Mutating a nanobody against an Amycolatopsis cutinase family protein

Target, a cutinase family protein from Amycolatopsis: MRKKNIAALLTGLLAITGLSVWTGPAAQAATAPCDGTYSIAVGGWRSHWWDDRFFNVTQHVGYPTDIPNGASTQAGVNELNRLVREQRAACPGQHVKMMGYSMGAAVVHVWVTTNWMSFDNVNAILVADPKRQGPPGADGGTGVFGPAVGAPLAGVDRFFGNVPVKSICTADYVCDTSANPLGYPADHINHYDVDFDGNHHNDSANEQWYNGVWMPW

Starting nanobody: QVQLVESGGGVVQPGRSLRLSCAASGSTSSIIAMGWYRQAPGKQRELVASITTARGTTNYADSVKGRFTISRDNSKNTMYLQMNSLKPEDTAVYYCYALGFSVDDSGILIFSDYWGQGTQVTVSS

Computed backbone of the complex, before any changes:
Amino acid sequence: MRKKNIAALLTGLLAITGLSVWTGPAAQAATAPCDGTYSIAVGGWRSHWWDDRFFNVTQHVGYPTDIPNGASTQAGVNELNRLVREQRAACPGQHVKMMGYSMGAAVVHVWVTTNWMSFDNVNAILVADPKRQGPPGADGGTGVFGPAVGAPLAGVDRFFGNVPVKSICTADYVCDTSANPLGYPADHINHYDVDFDGNHHNDSANEQWYNGVWMPW
Amino acid sequence: QVQLVESGGGVVQPGRSLRLSCAASGSTSSIIAMGWYRQAPGKQRELVASITTARGTTNYADSVKGRFTISRDNSKNTMYLQMNSLKPEDTAVYYCYALGFSVDDSGILIFSDYWGQGTQVTVSS
Repeated sequence: MRKKNIAALLTGLLAITGLSVWTGPAAQAATAPCDGTYSIAVGGWRSHWWDDRFFNVTQHVGYPTDIPNGASTQAGVNELNRLVREQRAACPGQHVKMMGYSMGAAVVHVWVTTNWMSFDNVNAILVADPKRQGPPGADGGTGVFGPAVGAPLAGVDRFFGNVPVKSICTADYVCDTSANPLGYPADHINHYDVDFDGNHHNDSANEQWYNGVWMPW
Repeated sequence: QVQLVESGGGVVQPGRSLRLSCAASGSTSSIIAMGWYRQAPGKQRELVASITTARGTTNYADSVKGRFTISRDNSKNTMYLQMNSLKPEDTAVYYCYALGFSVDDSGILIFSDYWGQGTQVTVSS
């Protein structure tokens, strides 16, 4: 009788958190080598554990990114934080470079704004960030639609503490709500051809820089 | 969770008109914009016309400006494309398209797009 009650309480506790349990490959086992830059990428909607926009990276962040698992930016932030804190513990002072696309850009954005005081030698590249604050252009989608539901991470900002950040948004409604929302397939989904350093290869990018002009690492 | 059904395609002579319709059903309150894409044989899909649900702001491809008119009947969740002065170059499959949103548990937007099945427009000279 007690064992049944304990099991029910544990199940109820997981349901109370309101988050799907993400059990991705826990066996992303040991930390990466300490030499060079630890590069970590956060993909967008339906990317799960891999996003083809990111190549030659040390680590991909796995988190709930689709409707059956209940897409969760907070779960992405928590997993990003877990991975980079483990890497920092193993490799003190190693440079960390973060890159996020779309929903994954919002993950990186939130991580930076909450962790800049407690984590050094880090920079970030945000591609199509829905939390991008205008001008230039208008605010990203989270500034227009997110606040209507009163969620804790809603809104837009441009605050990154002392962390160098490059923000890339080119005529894309997700990060600039002055753009045409019906261009979504070409302007958001099939638009960005960005290397790990955040350079565009096939068009002019709208780049905004925070806390530095350029970071070659 | 949104379904789009096109109608009004067909075969017409150059200089004639057609009117396409797209009826939206399901979770339509989340739709922020609707429009028409077309794909001609051997070509990439292109945006032809768009209309926003809130302000009714329209946009047109240069190739159709002055000939095509997009409109929306909010009471019926139906969008229309009036195509006048049709040219052989307008021959394509026309797709109804809509962009909607949802918000995750943290307040971050997730955009979802929706496509209709397509309707053939053939302008035969």

The site includes a largely hydrophobic target patch (P181, L182, Y184, P185), met by binder framework and CDR residues. The binder's CDR3 also reaches target F145, Y173, W45 and M103, and hydrogen-bonds to S72, T73 and Q74. Numbering is sequential along each chain.

All structures, gains, losses and ties here are computational estimates, not measurements. Each variant is made from the baseline, the best design so far. Mutated residues always belong to the binder.

Variant 1 is G35->M/S50->N/F111->L. G35 grazes target L182, S50 rests against it, and F111 sits among target G141, Y173, V174 and Y184. The predicted effect is strongly negative. No reliable pose emerges; crowding near L182 and loss of the aromatic ring are both plausible causes.

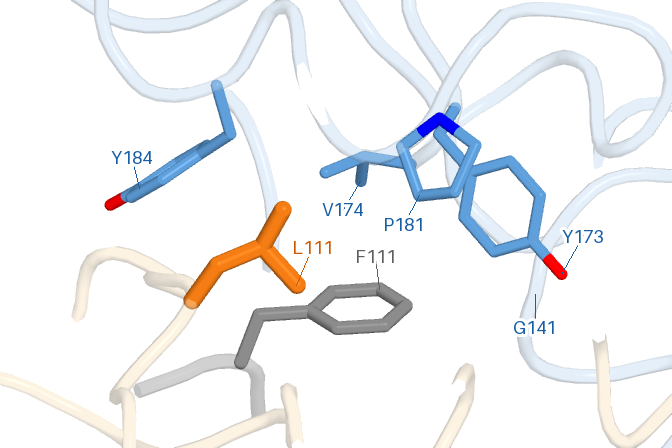
F111->L near target Y173, V174 and Y184, with the old side chain gray, the new one orange and target residues blue. Each close-up shows one of several predicted models, with close polar atoms joined by dashes; the discussion ignores those that don't recur across predictions.

Variant 2 is T52->R/D104->L/S106->G. T52 has no lasting contact, while D104 hydrogen-bonds to target T73 and S106 to the Q74 backbone. It ranks far worse. Its placement is uncertain, perhaps because leucine and glycine cannot make those side-chain bonds.

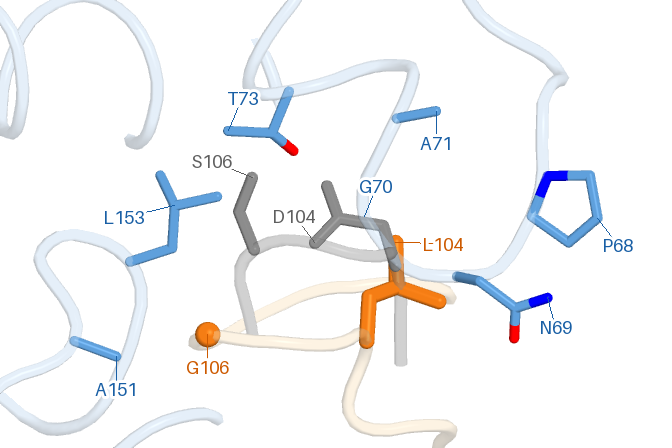
D104->L/S106->G near target A71, T73 and L153.

Variant 3, L99->N/S102->V/S106->W, replaces a leucine lying against target P181 and Y184, a free serine, and the serine bonded to target Q74. It comes out far behind in the prediction. No dependable complex forms, and a polar amide at 99 may suit those rings poorly.

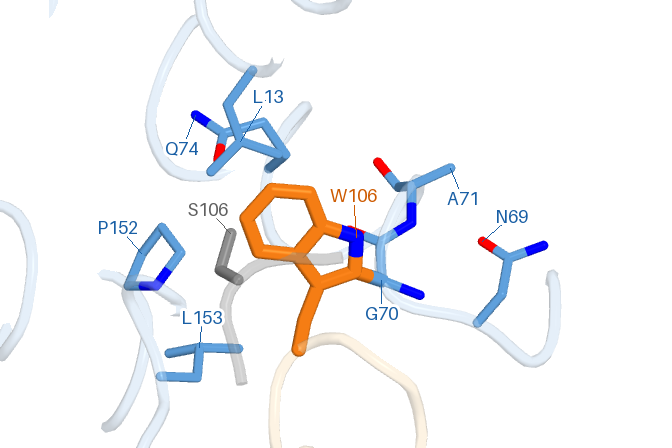
S106->W near target Q74, P152 and L153.

Variant 4 is Y97->I/G107->L/L109->T. Y97 touches target L182 and P185, G107 skims A151 and A154 among others, and L109 covers G141, T142 and F145. The variant ranks much worse. Without a trustworthy pose, lost packing cannot be told apart from excess bulk at 107.

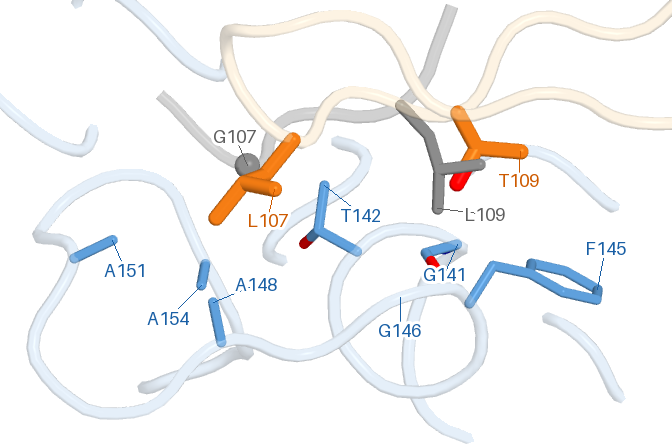
G107->L/L109->T near target T142, F145 and A151.

Variant 5 is S50->M/I108->Q. S50 adjoins target L182, and I108 lies against target T73 and K131. The predicted effect is large and negative. The pose is unresolved; methionine may be too big, or glutamine too polar.

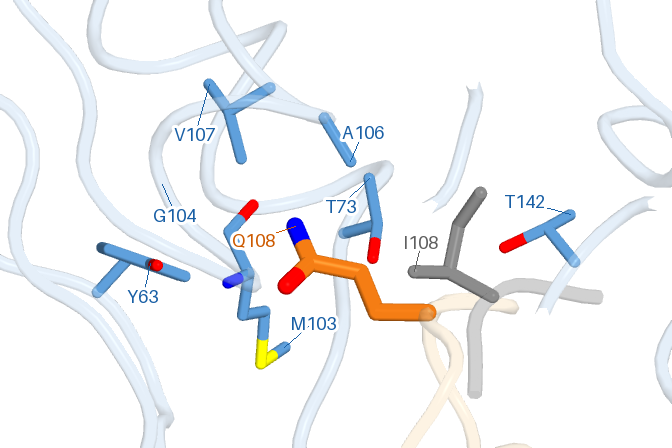
I108->Q, overlaid on the baseline pose, near target T73, M103 and A106.

Variant 6, A33->E/S106->G, changes the alanine against target P181 and L182 and the serine bonded to target Q74. It falls far behind in the prediction. No convincing pose remains, possibly because a charge meets a nonpolar surface as a hydrogen bond disappears.

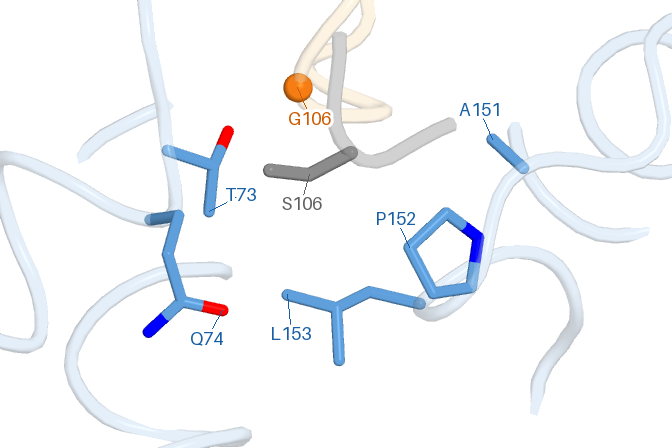
S106->G, overlaid on the baseline pose, near target Q74 and L153.

Variant 7 is S102->V/S112->T. Neither serine touches the target consistently. It ranks better and becomes the baseline. V102 meets target W45 and I67, while T112 packs against and hydrogen-bonds to W45. Backbone hydrogen bonds also appear from binder D105 to target A71 and from F111 to Y184, although L109 leaves G141 and T142. Engaging the tryptophan probably helps, but neither mutation can be credited alone.

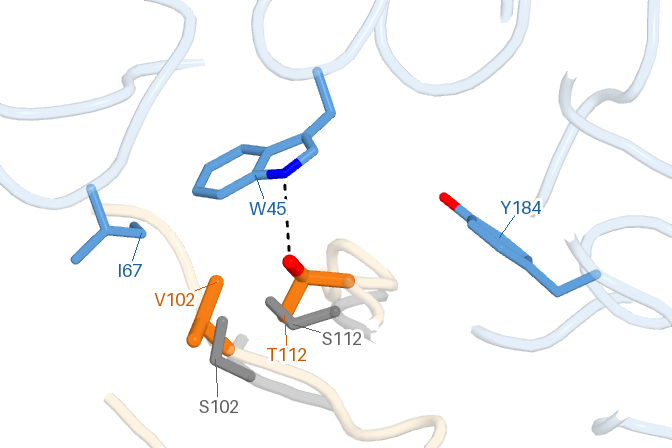
S102->V/S112->T near target W45, I67 and Y184.

Variant 8 is G107->P, at a glycine brushing target A151, P152 and A154. The predicted effect is sharply negative. Proline reaches target L153, but binder D104 loses its packing with A71 and S72, and D105 its backbone bond to A71. The rigid ring likely distorts this turn.

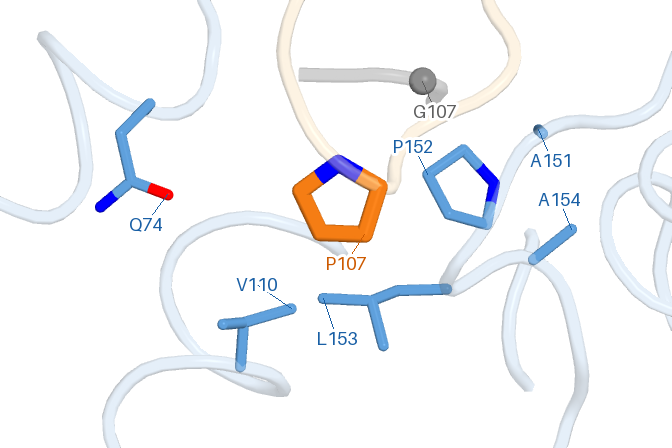
G107->P near target A151, P152, L153 and A154.

Variant 9 is F101->W/D105->N/L109->I. F101 currently has no stable contact, D105 hydrogen-bonds to target A71 and S72, and L109 touches target F145. It comes out about level in the prediction, so the baseline stays. W101 reaches F145, I109 adds target G146, and N105 trades S72 for G70, while V102 loses I67. These changes may cancel.

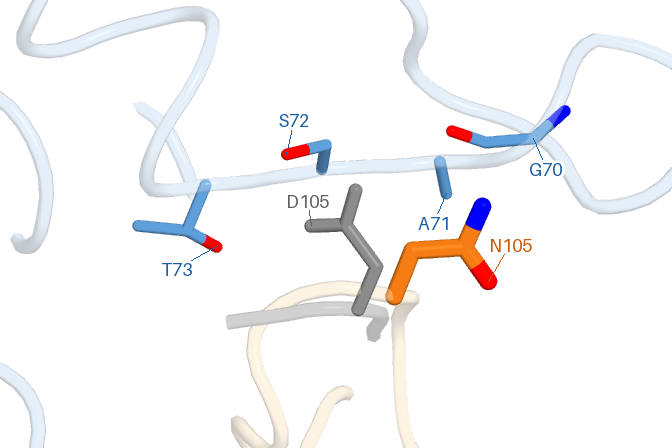
D105->N near target G70, A71 and S72.

Variant 10, L99->A/V102->S, trims the leucine against target P181 and Y184 and the valine against W45 and I67. It ranks far worse. The binder has no clear placement, plausibly because two hydrophobic contacts shrink together.

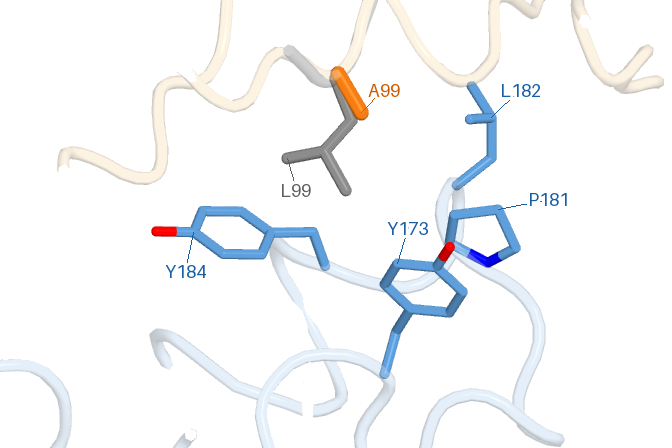
L99->A, overlaid on the baseline pose, near target P181 and Y184.

Variant 11 is I32->V/T52->V/L109->V. I32 touches target F145 and Y173, T52 has no regular partner, and L109 touches F145. The predicted effect is positive, and all three mutations enter the baseline. V32 keeps F145, V52 gains target P181, and V109 covers G141, T142 and F145, with a backbone hydrogen bond to T142. Binder S106 gains a backbone bond to target L153, F101 meets F145 and I108 meets A106, although D105 loses its A71 bond and D104 its S72 packing. The shorter residue at 109 may let CDR3 settle closer, but its contribution is not isolated.

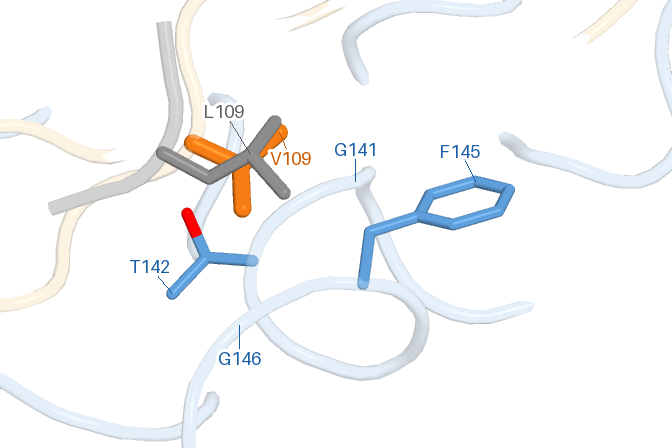
L109->V near target G141, T142 and F145.

Variant 12 is Y97->L/D104->N/V109->I. Y97 contacts target L182 and P185, D104 hydrogen-bonds to T73, and V109 fits against G141, T142 and F145. It lands well behind in the prediction, a large loss. With no credible pose, contacts cannot explain this. Isoleucine at 109 was tolerated in variant 9, which points tentatively to the other mutations.

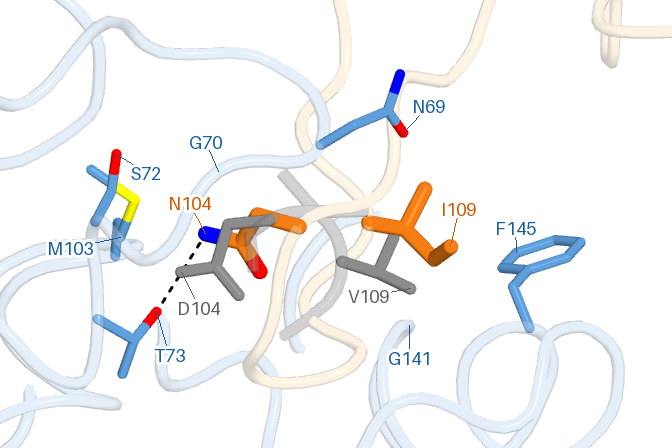
D104->N/V109->I near target S72, T73, G141 and F145.

Variant 13 is L99->W, where leucine now touches target Y173, P181 and Y184. It ranks much worse. Tryptophan keeps those partners and hydrogen-bonds to the P181 backbone, yet binder V102 loses target W45, W115 loses P185, and S106 loses its L153 bond. The large ring seems to displace the surrounding interface.

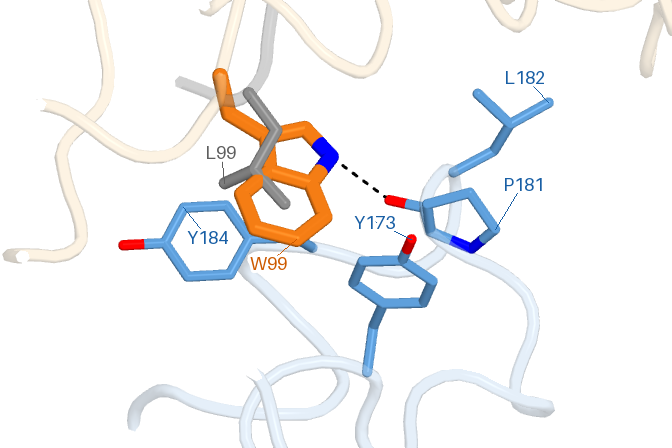
L99->W near target Y173, P181 and Y184.

Variant 14, L99->M, replaces the same leucine among the same target rings. The predicted effect is negative. Methionine retains the contacts and binder V32 gains Y173 and P181, but V102 and W115 again lose W45 and P185. Shape apparently matters here as well as hydrophobicity.

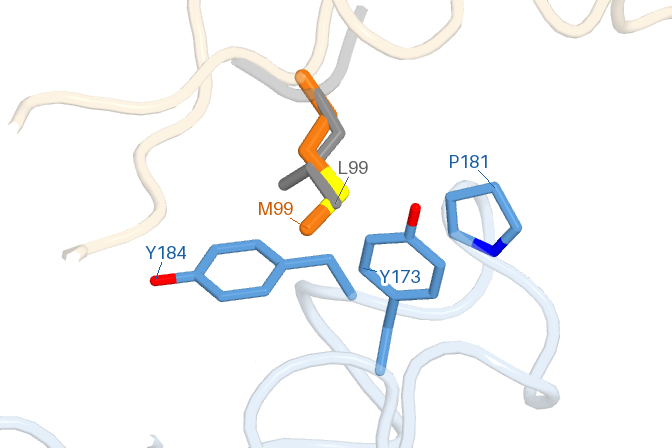
L99->M near target Y173, P181 and Y184.

Variant 15 is S50->G, at the serine against target L182. It comes out ahead in the prediction and is carried forward. Glycine hardly reaches L182, but binder N59 now packs against that leucine, while L99 loses target Y173. Removing the side chain probably gives L182 room to settle.

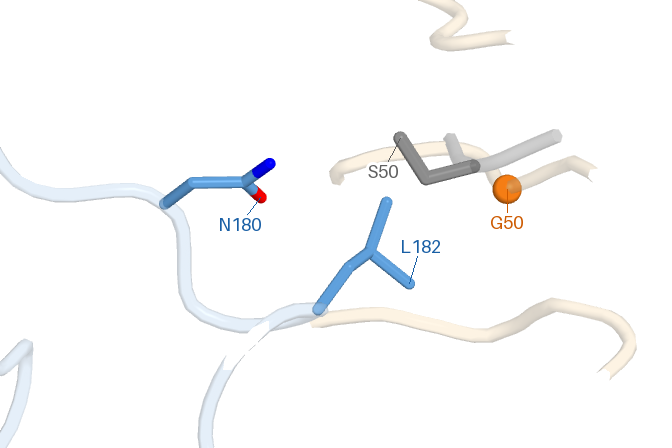
S50->G near target N180 and L182.

Variant 16, G50->V/L99->N, alters the glycine beside target L182 and the leucine against P181 and Y184. It ranks far worse. No reliable complex is found; valine may crowd L182 while asparagine removes nonpolar packing.

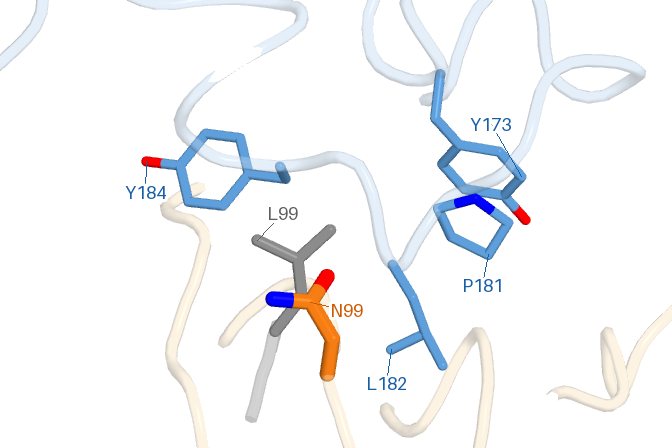
L99->N near target Y173, P181 and Y184.

The best design is variant 15, which carries I32->V/S50->G/T52->V/S102->V/L109->V/S112->T. It ranks far better than the start, and its interface is predicted with confidence.

Final sequence: QVQLVESGGGVVQPGRSLRLSCAASGSTSSIVAMGWYRQAPGKQRELVAGIVTARGTTNYADSVKGRFTISRDNSKNTMYLQMNSLKPEDTAVYYCYALGFVVDDSGIVIFTDYWGQGTQVTVSS

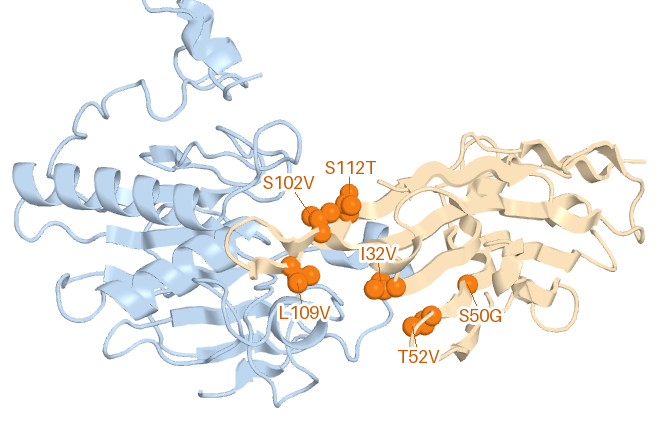
The whole final complex, with the target pale blue, the binder pale orange and side chains that differ from the start as orange spheres.

The predictions favor a close, mostly nonpolar fit around target P181, L182, Y184 and P185, supplied by binder A33, Y37, L47, V52, Y97, L99, F111 and W115. Single mutations give the clearest preferences: leucine over methionine or tryptophan at 99, glycine over serine at 50, and glycine over proline at 107.

Evidence from grouped mutations is less certain. It favors valines at 32 and 109 beside target F145, and the beta-branched V102 and T112 near target W45. It also supports keeping hydrophobic I108, aromatic Y97 and F111, and the hydrogen bonds from D104 and S106 to target T73 and Q74.

The predictions disfavor bulk or charge beside target L182, a small, polar or oversized residue at 99, and proline in the CDR3 turn at 107. A new local contact can come with a worse ranking when contacts elsewhere on the interface are lost.